The binder covered a surface made mostly of β-strands on its target, a Csu type fimbrial protein from Burkholderiales. The fourth strand of this 85-residue minibinder paired with the target's C-terminal strand, while its helix contributed contacts alongside. All structures and binding outcomes described here were computed predictions, and none was measured.

Target sequence: MKNKINILCFALAVISSQAVAGTATATFQATATLSSSCVVSATNVNFGTITPEATGTTTATGTITATCSNNVPYNLAISAGSGTTASRTMLGAGSDNTDKLAYNLYTSSSLTTVWGETVGTDTVGLTGNGQAQSSTVYGSLSNNQYLKPDTYTDNLTVTLSY

Starting binder sequence: GRRGQYTLNARLNLDGDVAATLTATATYDDDDDDDVEARFLVEAEYADGRRQLTTGPPRRIRKAEVPRELEQFLQRARERARRRR

Backbone model:
Amino acid sequence: MKNKINILCFALAVISSQAVAGTATATFQATATLSSSCVVSATNVNFGTITPEATGTTTATGTITATCSNNVPYNLAISAGSGTTASRTMLGAGSDNTDKLAYNLYTSSSLTTVWGETVGTDTVGLTGNGQAQSSTVYGSLSNNQYLKPDTYTDNLTVTLSY
Amino acid sequence: GRRGQYTLNARLNLDGDVAATLTATATYDDDDDDDVEARFLVEAEYADGRRQLTTGPPRRIRKAEVPRELEQFLQRARERARRRR
């Protein structure tokens, strides 16, 4: 038998073996705990000049601005000042002036619900959303109060409870 | 403008125990004027974990009177807290 020289073309199949580098991984956790937080501020309520012979009422507004953490419930109370929450009064500036100007503060423009200082009774409840939230204070007084001409004031505080 | 600040601390004691800690802060613009617009804040932290912030509208007062006026504001806030308990 004559040996036929078969030229075996070894087709080197270039298998592109991509070397897969071993990678080791580990995990860890970062944690933080946020406490609830609030801030509060308020504007004045200015009724301006009252003419006693005019009939009806004079109204004015103020703003309480609160920023509380998201989902934090809070309550806004307004103090009684010189009177009571049911019967607020302003005092005159004159040293001999004992007259008191009757007024009140309300939770809505309907002027029916007095804004008081007792949580669960006559305060305003809200829930924080992480943003500034504004609540309007509605002031009202009867014009027909024939008092000594003077500037009348009442010093009030806002208490935010959360 | 420059920010001025003044701080007072107090405690509310009931039946010999500390019922709350109070921090009063006055903040104002510390400009050249003798009068400032001041804001007063009282933060109360109660032993049961409740927190309260008490503030009033900005007040135009003499800069020199800020410490005394803040102390009076703090004492009124403490007295109201005592009566509610």

Binder residues R51, L53 and T55 formed backbone hydrogen bonds with target Y162, L160 and V158, respectively. Each trial altered the working design, meaning the best design up to that point, and substitutions were carried forward only when they improved on it.

## Trial 1: L53K and T54D

In the binder's pairing strand, L53 lay against target C38, V39, V40 and Y162, while T54 touched target T157 and hydrogen-bonded to T159. The L53K/T54D variant was expected to bind far more weakly than the starting design. It could not be placed reliably on the target. Putting a charge in leucine's largely nonpolar site was a plausible cause, although the aspartate may have contributed.

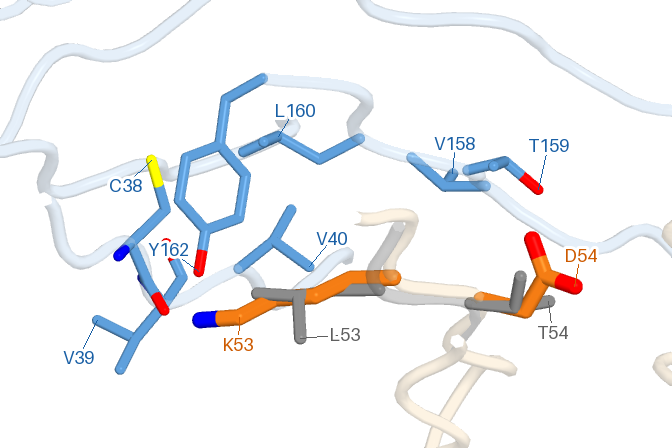
L53K and T54D overlaid on the earlier pose near target C38, V40 and T159, with old side chains gray, new ones orange and target residues blue. Each close-up shows one of several predicted models, with close polar atoms joined by dashes; some don't hold up in repeat predictions, and the text doesn't count them.

## Trial 2: P57S

P57S replaced a binder loop proline that only grazed target N44 and L156. It strengthened the predicted association and entered the working design. The serine hydrogen-bonded to N44, suggesting that this polar edge of the site rewarded a partner that proline's ring could not supply.

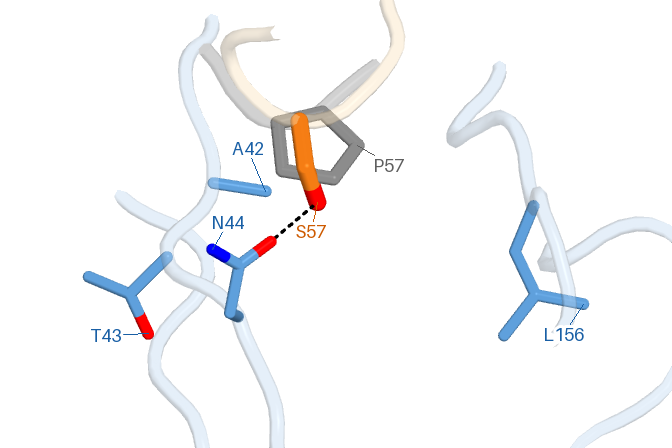
P57S beside target A42, T43, N44 and L156.

## Trial 3: Y46F

Y46F removed the hydroxyl from a tyrosine in the binder's third strand that had no lasting target contact. The computed result was essentially no change in affinity, and tyrosine stayed. Phenylalanine likewise remained off the interface, and a new salt bridge between binder R80 and target E117 brought no evident benefit.

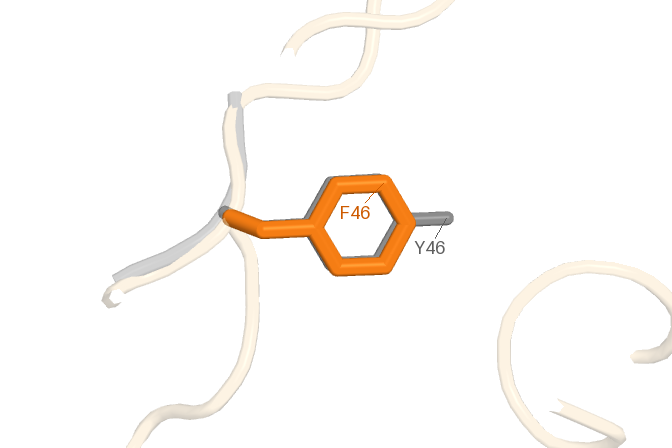
Y46F, with no target residue near enough to show.

## Trial 4: L53R and S57V

L53R replaced the binder leucine resting on target C38, V39 and V40, and S57V replaced the serine bonded to target N44. Binding was expected to be much weaker than the working design's. Arginine kept the backbone pairing with L160 and hydrogen-bonded to the backbone of C38, but lost both valine contacts. Binder V57 lay against target A42, T43 and N44 without the hydrogen bond. Either loss could have mattered.

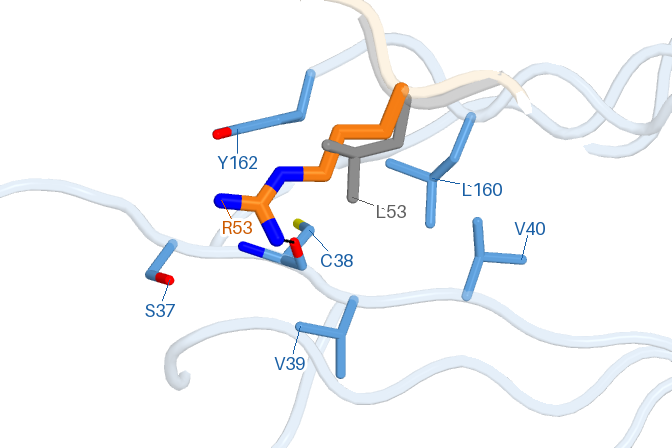
L53R among target C38, V39, V40 and L160.

## Trial 5: L53Y

L53Y alone put an aromatic ring where the binder's leucine met target C38, V39 and V40. It greatly weakened the modelled association, leaving no dependable bound arrangement. The site probably selected for size and shape as well as nonpolar character.

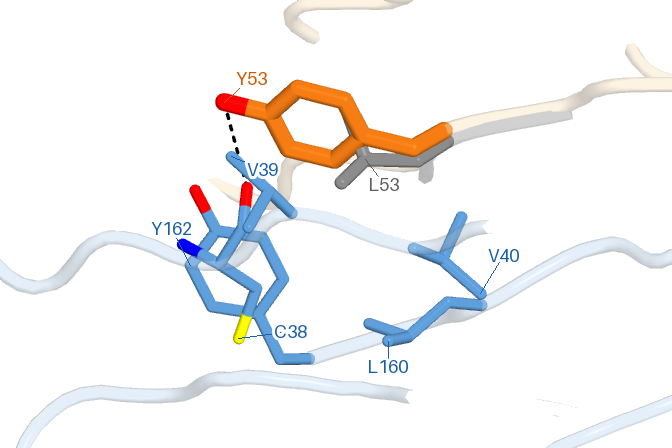
L53Y near target C38, V39, V40 and Y162.

## Trial 6: R11Q and R78L

R11Q, in the binder's first strand, and R78L, in its helix, removed arginines with no persistent target contact. The prediction was a loss in affinity. Neither new residue engaged the target, and binder R84 gained a salt bridge to target E117, so the contacts did not explain the decline.

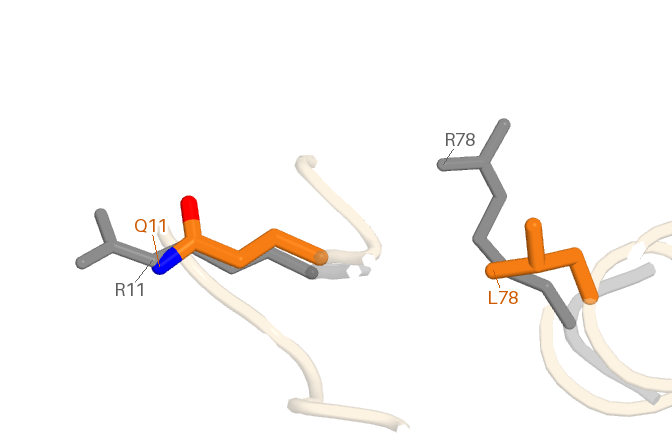
R11Q and R78L, with no target residue close enough to draw.

## Trial 7: S57D

S57D placed a carboxylate at the binder loop position that hydrogen-bonded to target N44. This variant was expected to bind far less well than the working design. Aspartate lost that bond and merely brushed target N44, D154, N155 and L156. Repulsion from D154 may have added to the cost.

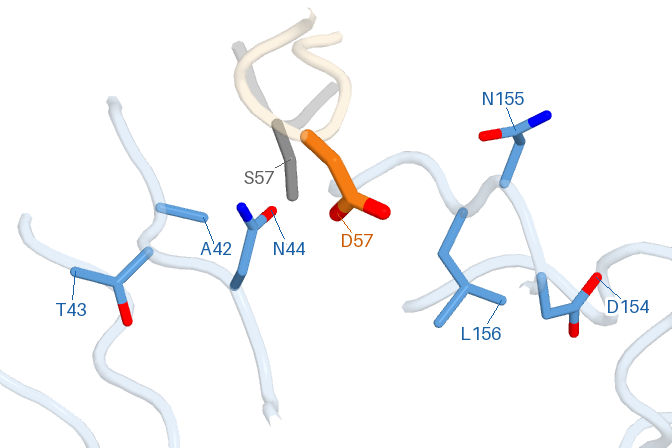
S57D near target N44, D154, N155 and L156.

## Trial 8: Q52L

Binder Q52, in the pairing strand, lay across target T159 and S161 and hydrogen-bonded to the latter. Relative to the working design, Q52L weakened the predicted association. Leucine touched both residues but could not make the bond. That loss apparently outweighed new contacts from binder L53 to target Y162 and from binder R80 to target E117.

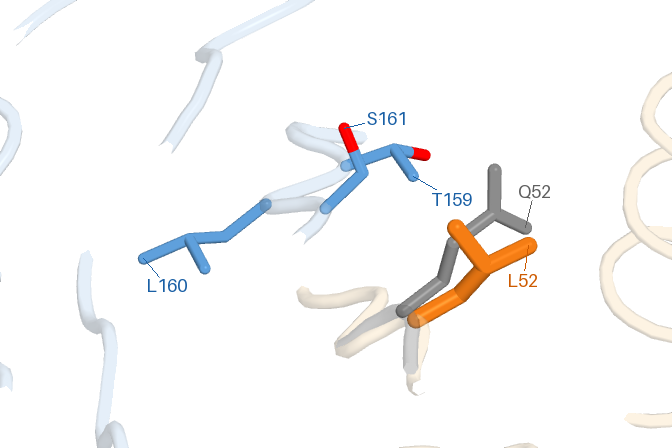
Q52L opposite target T159, L160 and S161.

## Trial 9: L53K and T54W

L53K and T54W changed the binder's contacts with the target's C38–V40 patch and with its T157 and T159, respectively. The computed outcome was a large loss in affinity, and no credible complex emerged. The lysine shared with the first trial was a likely culprit, though neither trial isolated it.

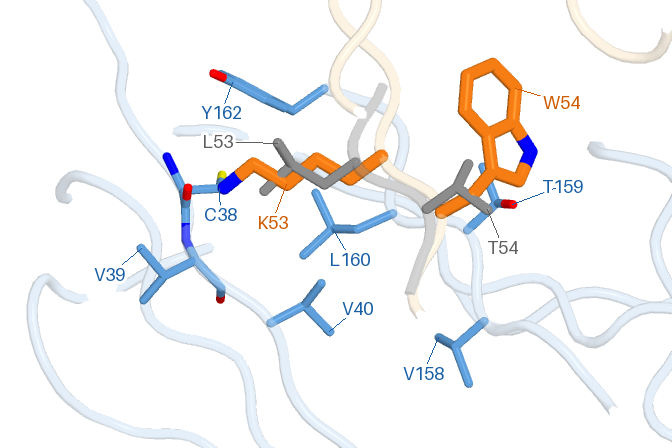
L53K and T54W overlaid on the earlier pose near target C38, V40 and T159.

## Trial 10: R80L

R80L replaced a binder helix arginine that only skimmed target T157. Expected binding was on par with the working design's, and arginine was retained. Leucine made glancing contact with target S79, E117 and T157. Binder R83 formed a salt bridge to E117 and binder S57 settled against target T43 and N44, with no apparent net benefit.

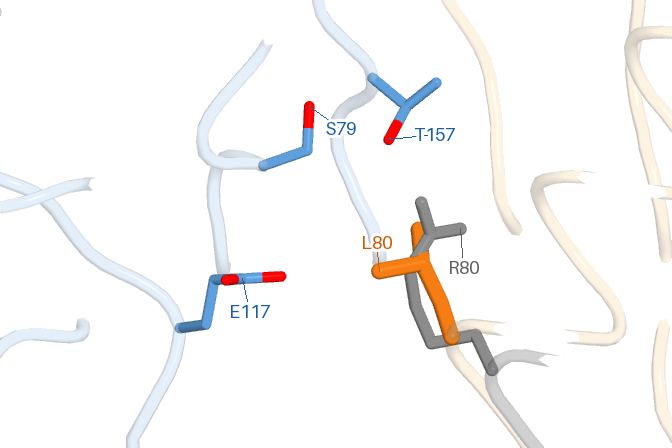
R80L near target S79, E117 and T157.

## Trial 11: R51M and T54I

In the pairing strand, binder R51 paired with and rested on target Y162 and hydrogen-bonded to the backbone of target S36. Binder T54 touched target T157 and bonded to T159. Together, R51M and T54I sharply weakened the modelled association, leaving the binder's placement uncertain. Both removed side-chain hydrogen-bonding groups, a possible cause that could not be assigned to either alone.

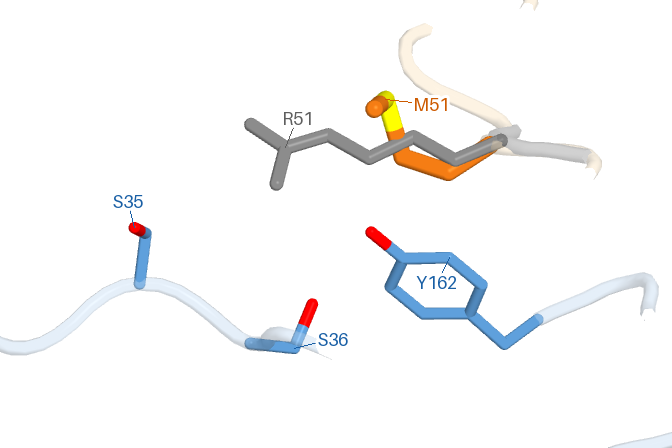
R51M overlaid on the earlier pose beside target S35, S36 and Y162.

## Trial 12: Q52R and F73P

Q52R replaced the binder glutamine bonded to target S161, and F73P replaced a helix phenylalanine lying on target T157. A loss in affinity was predicted. Arginine touched T159 but lost S161, and proline, which can also distort a helix, made no lasting contact. New contacts from binder E43 and L53 to target Y162 evidently did not compensate.

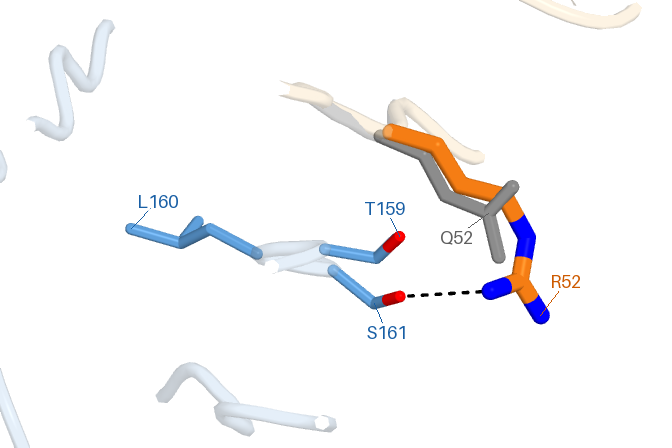
Q52R opposite target T159, L160 and S161.

## Trial 13: G56A

G56A added a methyl group to a binder loop glycine that lightly touched target L156 and T157. Binding was expected to be stronger, and the substitution was carried forward. Alanine itself only grazed target A42 and L156, but binder S57 gained contact with target T43 and binder R84 formed a salt bridge to target E117. Alanine may have helped by restricting the loop's flexibility.

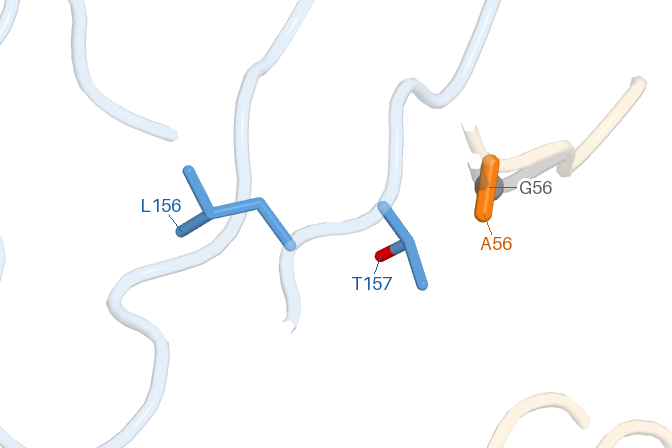
G56A beside target L156 and T157.

## Trial 14: F73R

F73R exchanged the binder's helix ring on target T157 for a flexible, charged side chain. It weakened the computed association. Arginine found no stable contact, and the salt bridge from binder R84 to target E117 disappeared, although binder E43 hydrogen-bonded to target Y162. The ring's packing against threonine probably helped seat the helix.

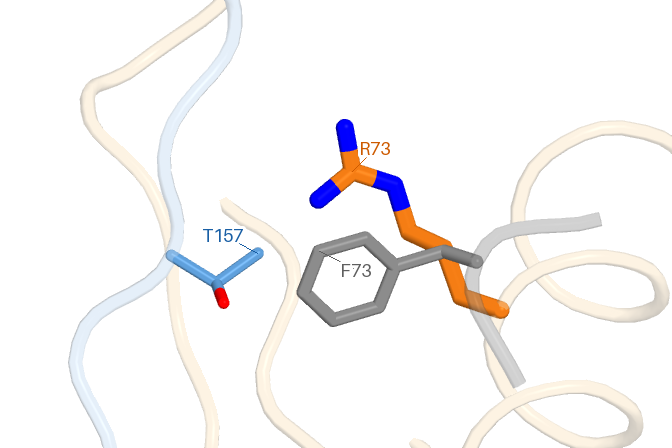
F73R near target T157.

## Trial 15: R50M

R50M altered a residue in the binder's pairing strand that scarcely reached target Y162. Predicted affinity was about the same, and arginine stayed. Methionine was equally peripheral. Binder R84 again lost its salt bridge to target E117, suggesting that this bridge contributed little.

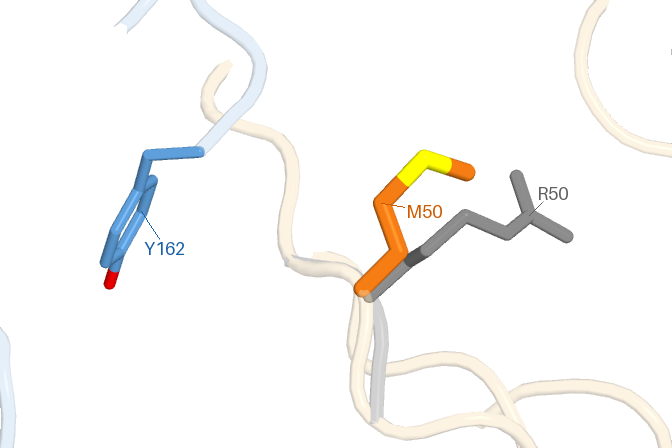
R50M near target Y162.

## Trial 16: R59I and R84I

Binder R59, in the fifth strand, had no lasting target contact, whereas R84, in the helix, formed the salt bridge to target E117. The R59I/R84I variant was expected to bind more strongly and became the working design. I59 stayed off the interface and I84 only brushed E117, but binder R83 took over the bridge and binder R80 hydrogen-bonded to target T159. This rearrangement may have helped, although neither substitution was tested alone.

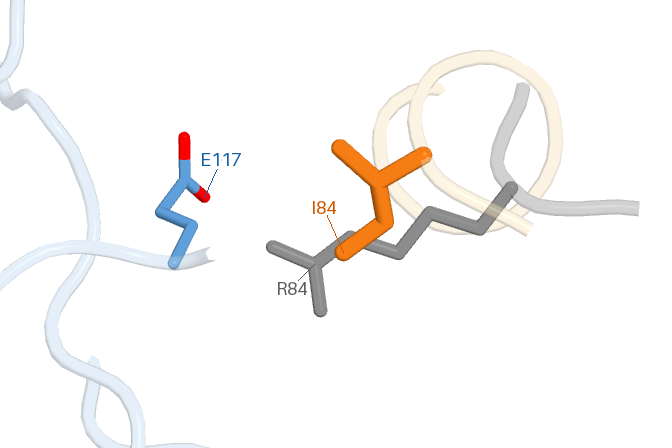
R84I near target E117.

## Trial 17: Q52K and L53R

Q52K and L53R placed positive charges where the binder's pairing strand met target T159 and S161 on one side and C38, V39 and V40 on the other. They greatly weakened the predicted association, and no reliable binding geometry was found. The result was consistent with the earlier losses involving these positions.

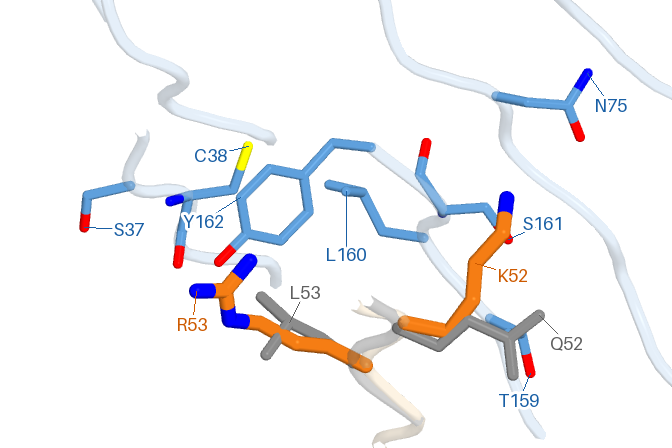
Q52K and L53R overlaid on the earlier pose near target C38, T159, S161 and Y162.

## Trial 18: S57H

S57H put an imidazole ring in place of the binder hydroxyl bonded to target N44. Computed affinity was essentially unchanged, so serine remained. Histidine kept a hydrogen bond to N44, added one to the backbone of target A42 and lay against T43 and N44, while binder L53 regained contact with target Y162. Preserving the N44 bond seemed to matter more than adding contacts.

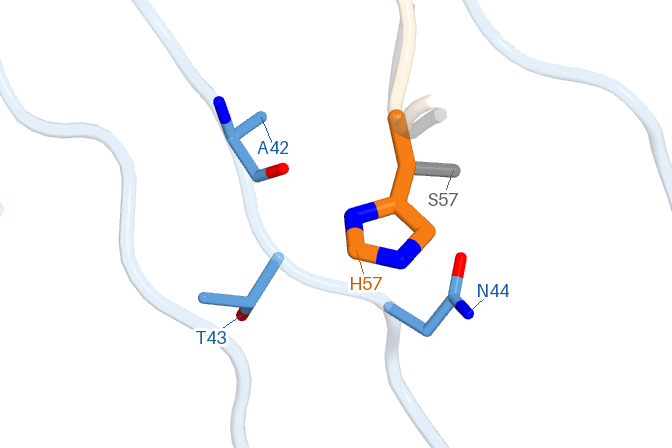
S57H beside target A42, T43 and N44.

## The resulting design and the target's preferences

The best design came from trial 16 and carried P57S, G56A, R59I and R84I. Its interface was modelled with confidence, and its predicted binding was far stronger than the starting design's.

Final binder sequence: GRRGQYTLNARLNLDGDVAATLTATATYDDDDDDDVEARFLVEAEYADGRRQLTTASPIRIRKAEVPRELEQFLQRARERARRIR

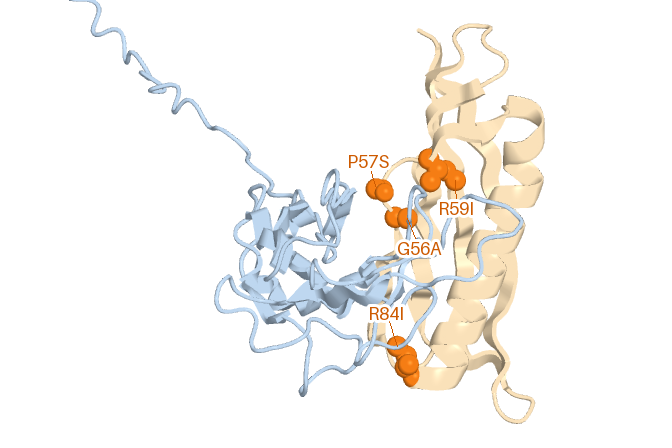
The final complex, with the target pale blue, the binder pale orange and side chains that differ from the start as orange spheres.

The predictions favored a binder strand, at positions 51 to 55, paired with the target's C-terminal strand. At its center they favored leucine at 53 against target C38, V39 and V40, and beside it a hydrogen-bonding glutamine at 52 for target S161. Binder R51 and T54 supplied further polar contacts but were changed only in pairs of substitutions, and T55 was never varied.

Beyond the strand, the predictions favored alanine over glycine at binder position 56, serine or histidine at 57 to bond with target N44, and phenylalanine at 73 against target T157. Binder R80 and R83 both formed salt bridges to target E117 in the best design, though such bridges alone did not track predicted affinity. The changes to avoid were a charged or bulky aromatic residue at 53, aspartate at 57, and any that gave up the hydrogen bond at 52 or the packing at 73.